# Nanobody substitutions at the interface with a PadR family regulator

The starting design was a 126-residue nanobody (VHH) modelled against a DNA-binding transcriptional regulator of the PadR family. All structures and binding outcomes described here were computed, not measured.

Target sequence: MFGAGDLRFVILQLISEKPSHGYEIIKSIQERLGGMYAPSPGVVYPMLTMLEEMGHATVVSEGARKLYTITEEGSKALAENKAVVEALFARMDRTRTEQANDRAPQIERAVENFRMALRMKAGPLTTEQIHAITDIIDAAAKQIERV

Starting design: EVQLVESGGGLVQPGGSLRLSCAASGFTLSSGTNSWVRQAPGKGLEWIGRINSDDWIRYNPSLKSLVTISRDNSKNTLYLQMNSLRAEDTATYYCARSDDDSSEFLGWLSGETTYWGQGTTVTVSS

Predicted starting complex, target first:
């Protein structure tokens, strides 16, 4: 979805808006992308560690969880990269809007189901299987044109 | 030999929670795309979500608030956490692996292999 350098700025911006736990950052990113994409903890937590080590974030332990707050150096980094940060959030907003407006999530789900059904076919296809699958796809395309 | 073995299925009450595991052997989970898929009795496949090698997760929009996918690289295991389970979540749950980071079926046409587990059955009933 995003490169490591891009995600670092997204995280910095989010904690500048509100001190946050790692799971809240993951959920915030997921929500801003329309709910279907999320970074895993394996991406977010190393980024948070790096931000702390760079002096861009500080952490306070709250039991088993850590609360991350932006520092003055972190805020400076955001300001120095304002155009990049704005472009990243505009891209996230476009992703959210496109999912809501142009492609219903239900269509995306159906397309993914179709891909998985194809991937379930093991081994080389026979000529008869190829024709059957081709006929199904061609028929679907014709029906979509009539919607 | 590449293997995926699902476990953790069983009978659960409506409203309950369940965590499924998919143990991988013969390859490293983080080097490709790992997916959860389910099939209810008499129904077609339903994609649940996937985690790519970059550790980004994509969810089925209808299930995004009910499921969480995670990966433990030290155990080479993929997980599916399901909450607030309903009767319609009764299904056989499969994990799958492909060596590319895409849902692109064109890789499959070019001979790319997708590996599937045998499935674990979840029954949601009182």

Residues are numbered sequentially along each chain, not by an antibody scheme.

The binder sat across two parts of the target. Its CDR2 made backbone hydrogen bonds with target Met36, Ala38 and Ser40, and placed Trp56 in a hydrophobic patch beside them. Its framework and CDR3 lay along the target helix bearing Met116 and Arg119, while binder Arg50 and Arg58 formed salt bridges with Glu112 and Glu108 of that helix.

## Trp56→Ile

Trp56→Ile came out behind the starting design in the prediction. The tryptophan had rested against target Met1, Phe2, Leu7, Ile29, Leu33, Ala38 and Pro39. Isoleucine is probably too small to span that patch, though the candidate could not be placed reliably enough to show this.

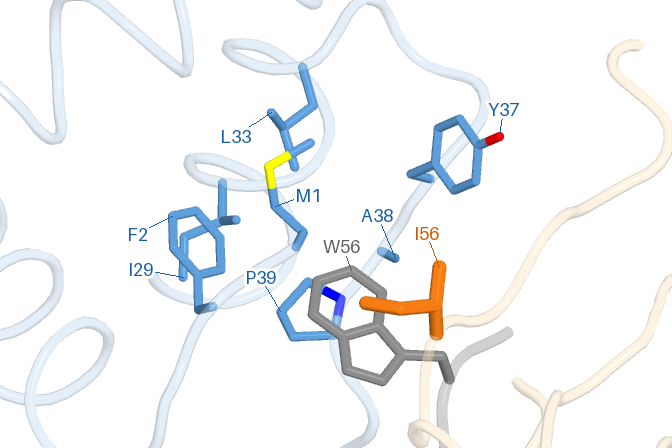
Trp56→Ile, with the old side chain in gray, the new one in orange and target residues, including Phe2, Ile29 and Leu33, in blue. Here and below, any dashes link polar atoms that lie close in one sampled model; only those that persist from model to model count as bonds in the text.

## Tyr59→His/Ser103→Gly

The pair Tyr59→His/Ser103→Gly scored below the starting design. Both original residues had hydrogen-bonded through their backbones, Tyr59 to target Met36 and Ser103 to target Arg115. With no dependable model of the new complex, neither substitution could be singled out.

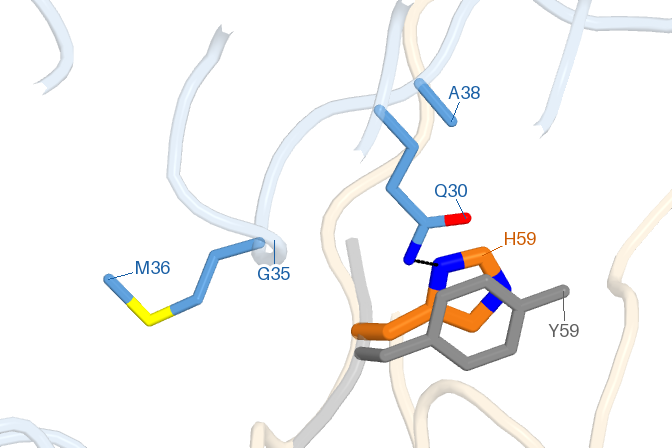
Tyr59→His beside target Gln30, Gly35, Met36 and Ala38.

## Ser98→Tyr

Ser98→Tyr gave a better predicted binder and became the working design. In CDR3, the serine had only grazed target Arg119, whereas tyrosine lay against both Met116 and Arg119. An aromatic ring suits methionine and the long arginine side chain, so the gain plausibly came from filling space that serine left open.

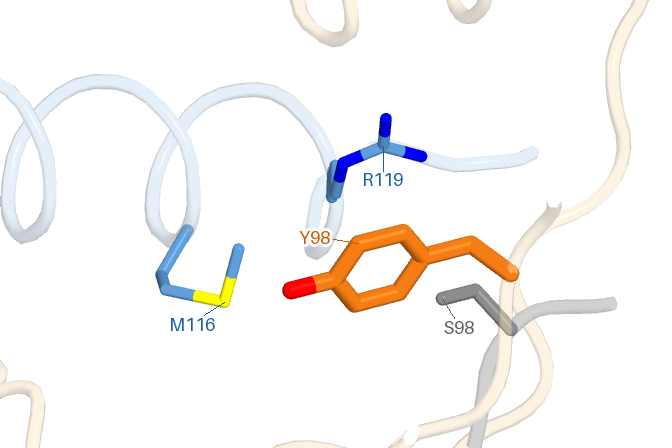
Ser98→Tyr with target Met116 and Arg119.

## Phe105→Asp

Phe105→Asp was predicted to be neutral and was not kept. This CDR3 phenylalanine had only brushed target Arg115 and Leu118 in the working design, and aspartate retained a faint contact with Arg115. The ring apparently contributed little. New contacts elsewhere, including a salt bridge from binder Asp101 to target Arg119, brought no net benefit.

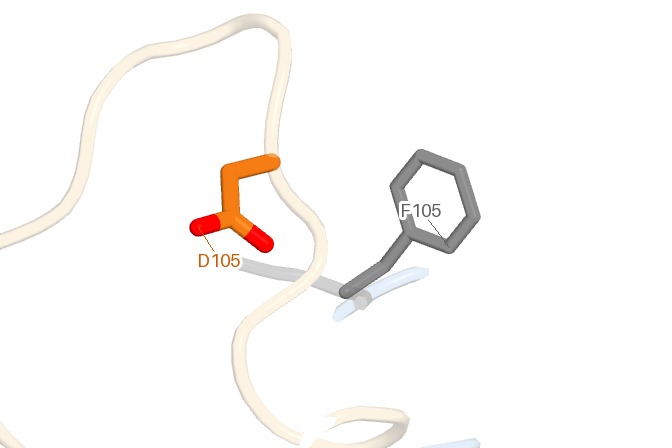
Phe105→Asp, with the old binder laid onto the new pose and no target residue near enough to draw.

## Glu104→Gly/Phe105→Leu

Glu104→Gly/Phe105→Leu scored about level with the working design, which stayed in place. Position 104 remained at the fringe of the interface, while leucine settled against target Phe114 and Arg115. Either that closer fit mattered little or the flexibility of glycine offset it.

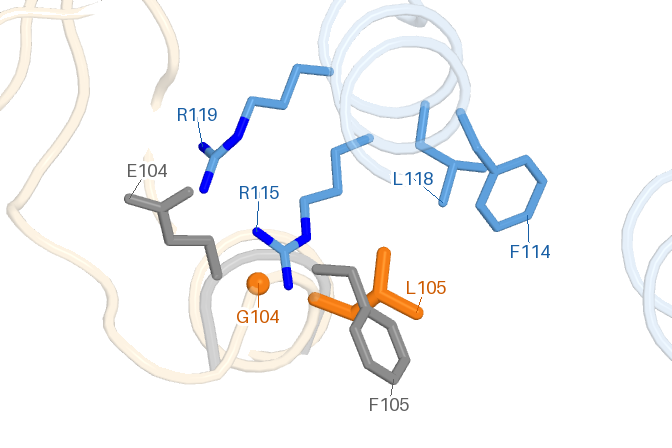
Glu104→Gly/Phe105→Leu near target Phe114, Arg115, Leu118 and Arg119.

## Asp55→Gly/Phe105→Asn

With Asp55→Gly/Phe105→Asn, the nanobody was predicted to bind more tightly, and both substitutions were carried forward. In CDR2, glycine preserved the backbone hydrogen bonds to target Ser40 and gave up the aspartate's contact with Val43. Asn105 only skimmed target Arg115. Removing a charge from beside a valine may have helped, but neither substitution was tried alone.

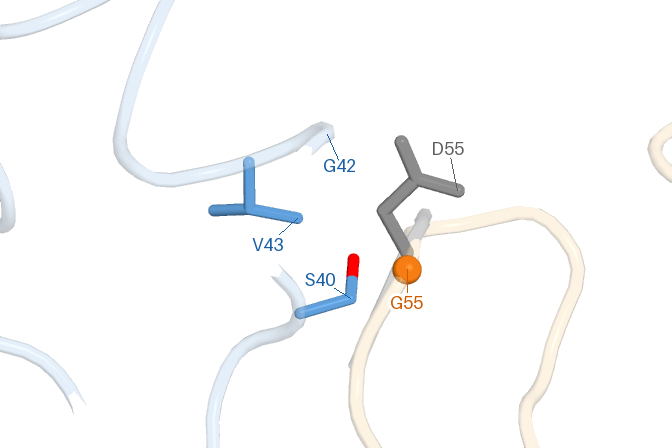
Asp55→Gly beside target Ser40, Gly42 and Val43.

## Asp54→Ser/Glu112→Asp

The candidate carrying Asp54→Ser/Glu112→Asp was a poorer predicted binder than the new working design. Binder position 54, in CDR2, had only marginal target contact before and after. Binder position 112, in CDR3, kept its salt bridge to target Arg119 despite the shorter side chain. The contacts did not explain the decline.

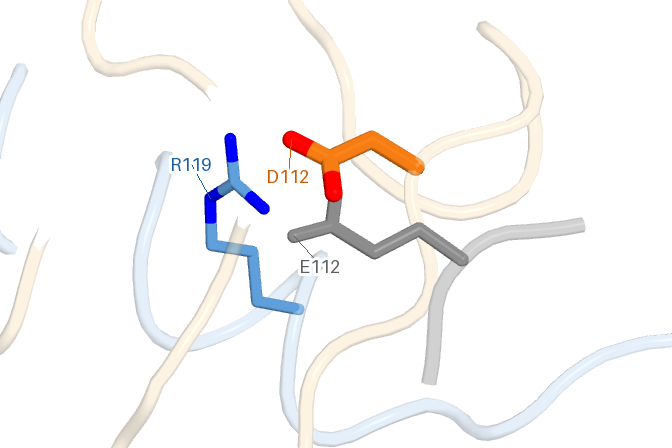
Binder Glu112→Asp with target Arg119.

## Leu106→Phe

Leu106→Phe left predicted binding essentially unchanged and was not adopted. The CDR3 leucine had leaned on target Leu118, and phenylalanine reached Arg115 as well. Either hydrophobic side chain seemed adequate here.

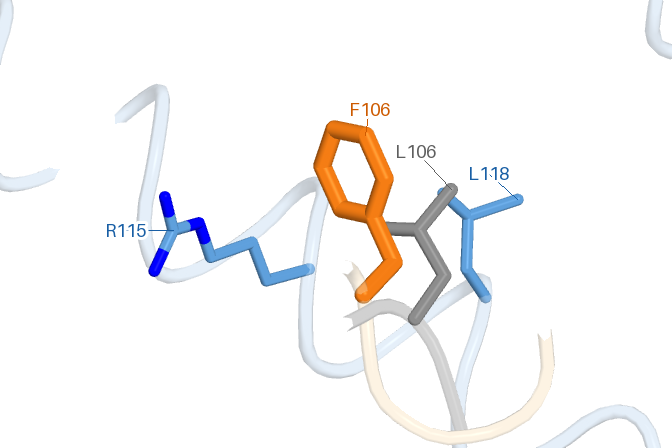
Leu106→Phe next to target Arg115 and Leu118.

## Asp54→Tyr

Asp54→Tyr scored far below the working design. Aspartate had made glancing contact with target Met1 and Val43, and tyrosine found no stable partner. Binder Gly55 also lost a hydrogen bond to target Ser40, and binder Lys64 lost its hold on target Gly34 and Gly35. Since both candidates lacking Asp54 fell behind, the aspartate may help to shape CDR2.

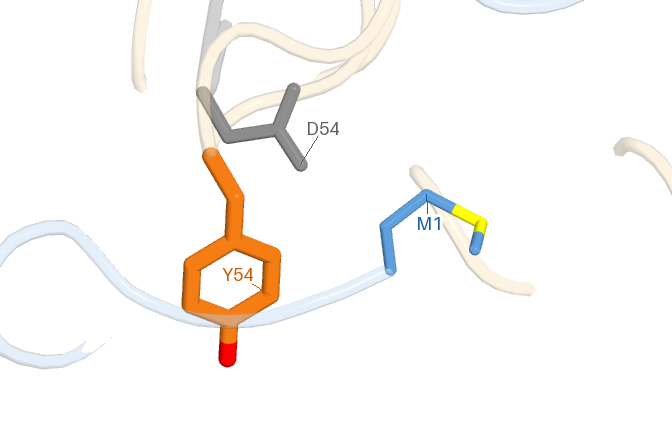
Asp54→Tyr with target Met1.

## Thr114→Tyr

Thr114→Tyr was predicted to be strongly deleterious. Near the end of CDR3, threonine had both touched and hydrogen-bonded to target Arg119; tyrosine kept the contact without the bond. Binder Glu112 and Trp116 lost their interactions with the same arginine, suggesting that the bulky ring upset a closely fitted group of residues.

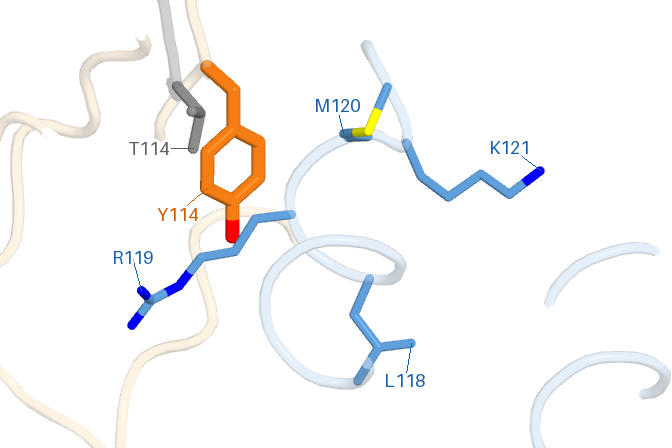
Thr114→Tyr alongside target Leu118, Arg119, Met120 and Lys121.

## Gly55→Glu/Trp56→Phe

The prediction put Gly55→Glu/Trp56→Phe behind the working design. Glutamate still hydrogen-bonded to target Ser40 and added contact with Val43, but the smaller ring at 56 no longer reached target Ile29. Binder Asp54 gained a hydrogen bond to the backbone of target Met1, while binder Lys64 parted from target Gly34 and Gly35. Poorer coverage of the hydrophobic patch was one possible cause.

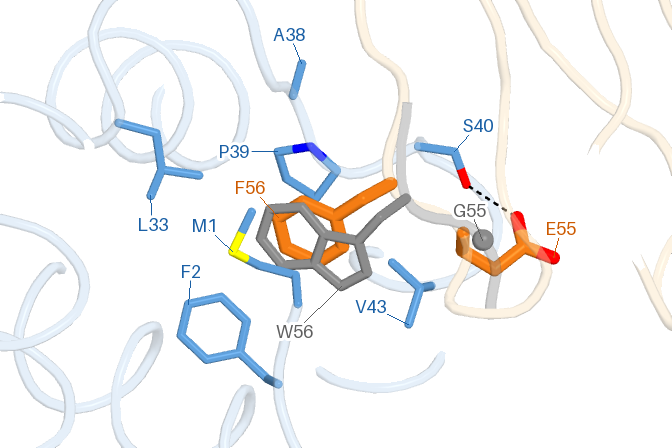
Gly55→Glu/Trp56→Phe among target residues including Phe2, Leu33, Ser40 and Val43.

## Tyr98→Asp

Tyr98→Asp produced a much poorer predicted binder. Aspartate formed a salt bridge with target Arg119 but did not reach Met116, and the arginine lost its bonds to binder Glu112 and Thr114. The added charge seemed to compete with existing partners while sacrificing the ring's nonpolar contact.

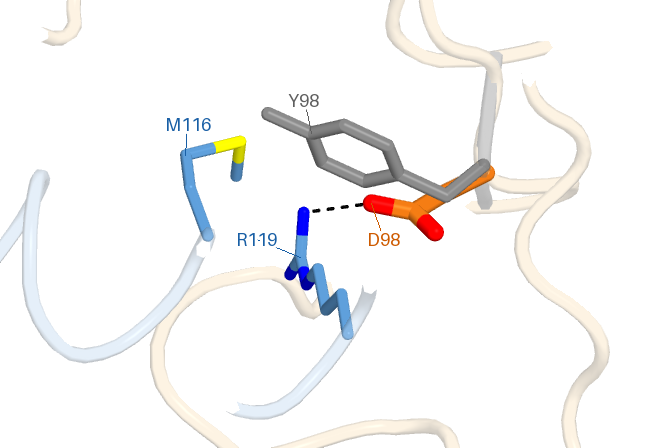
Tyr98→Asp with target Met116 and Arg119.

## Trp56→Phe

The candidate with Trp56→Phe alone was predicted to bind far more weakly than the working design. Contact with target Ile29 and the interactions of binder Lys64 again disappeared, now along with the backbone bond from binder Tyr59 to target Met36. A bond from binder Asp54 to target Met1 did not compensate. Tryptophan's larger ring probably helps seat the whole CDR2 segment. The milder decline of the earlier pair suggested that Glu55 had partly cushioned its loss.

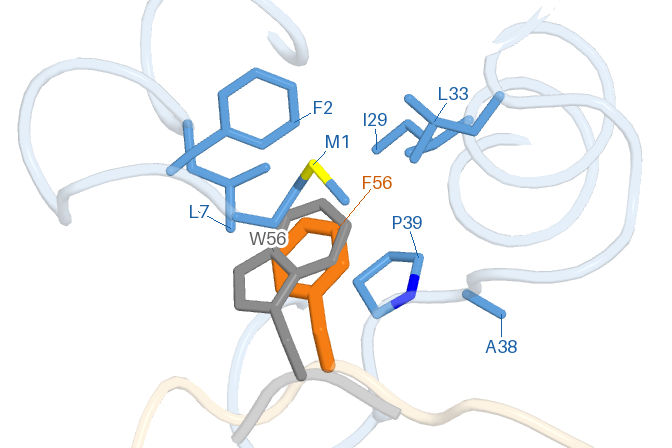
Trp56→Phe with target residues including Phe2, Leu7, Ile29 and Leu33.

## Arg58→Met

Arg58→Met came out ahead in the prediction and joined the working design. This CDR2 arginine had made a hydrogen bond to target Tyr37 and a salt bridge with Glu108. Methionine gave up both and nestled against target Met36, Tyr37 and Glu108. Elsewhere, binder Ser35 gained contact with target Met116 as binder Leu45 lost it, binder Trp47 and Pro61 reached target Arg109, and binder Trp116 lost a hydrogen bond. Burying a charged group carries a cost, so a flexible nonpolar side chain may suit this spot better.

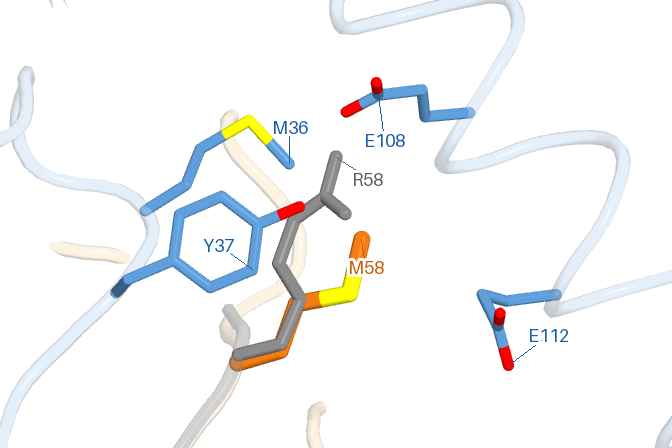
Arg58→Met beside target Met36, Tyr37, Glu108 and Glu112.

## Ile57→Pro/Tyr98→His

Ile57→Pro/Tyr98→His scored far below the updated working design and yielded no trustworthy pose. Ile57 had shared a backbone hydrogen bond with target Ala38, and Tyr98 had covered target Met116 and Arg119. Proline has no backbone NH to donate, and histidine is smaller and more polar than tyrosine, so either could have been responsible.

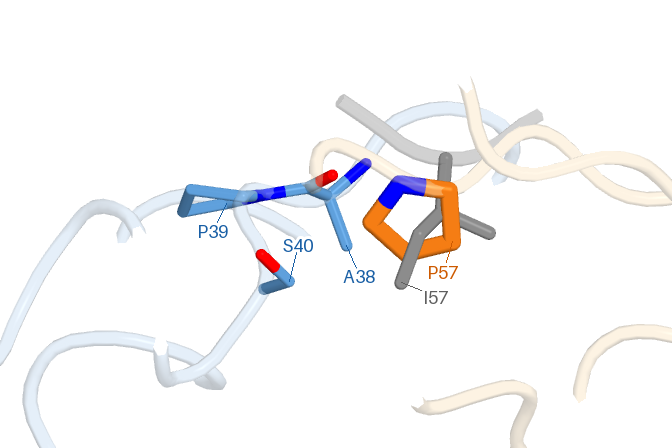
Ile57→Pro, laid onto the earlier design's pose, with target Ala38, Pro39 and Ser40.

## Thr114→Leu

Thr114→Leu was predicted to be deleterious and was not retained. Leucine stayed against target Arg119 but could not hydrogen-bond to it, and binder Asp101 lost its salt bridge to that residue. As with tyrosine, the result pointed to the value of a small side chain with a well-placed hydroxyl.

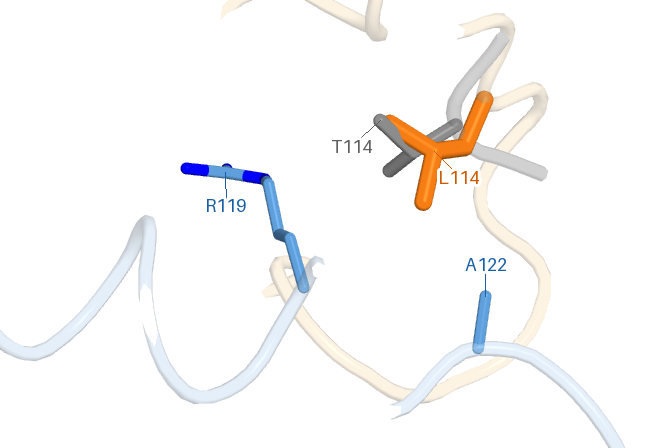
Thr114→Leu near target Arg119 and Ala122.

## Asp55→Gly/Arg58→Met/Ser98→Tyr/Phe105→Asn

The best design of the series combined these four substitutions. It was a far better predicted binder than the starting design, and its interface was modelled with confidence.

Final design: EVQLVESGGGLVQPGGSLRLSCAASGFTLSSGTNSWVRQAPGKGLEWIGRINSDGWIMYNPSLKSLVTISRDNSKNTLYLQMNSLRAEDTATYYCARYDDDSSENLGWLSGETTYWGQGTTVTVSS

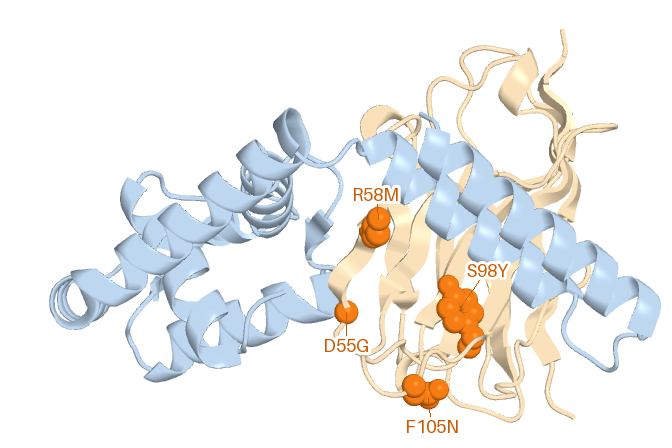
The whole final complex, with the target in pale blue, the binder in pale orange and the side chains that differ from the start as orange spheres.

## What this target wants from a binder

On the CDR2 side, the predictions favored backbone pairing of binder positions 55, 57 and 59 with target Ser40, Ala38 and Met36, together with tryptophan at 56 to span the hydrophobic patch. They preferred nonpolar methionine to arginine at 58 and supported keeping Asp54. Gly55 and Asn105 were favored as a pair.

Along the target helix, binder framework residues Val37, Leu45, Trp47 and Trp116 supplied a hydrophobic face for target Met116 and Met120. The predictions favored an aromatic tyrosine at binder position 98 and a small hydrogen-bonding threonine at 114, which surrounded target Arg119 together with the binder's acidic Asp101 and Glu112.

They argued against smaller side chains at binder position 56, bulky ones at 54 or 114, aspartate at 98 and, less certainly, proline at 57. Substitutions confined to positions 104 to 106 made little predicted difference.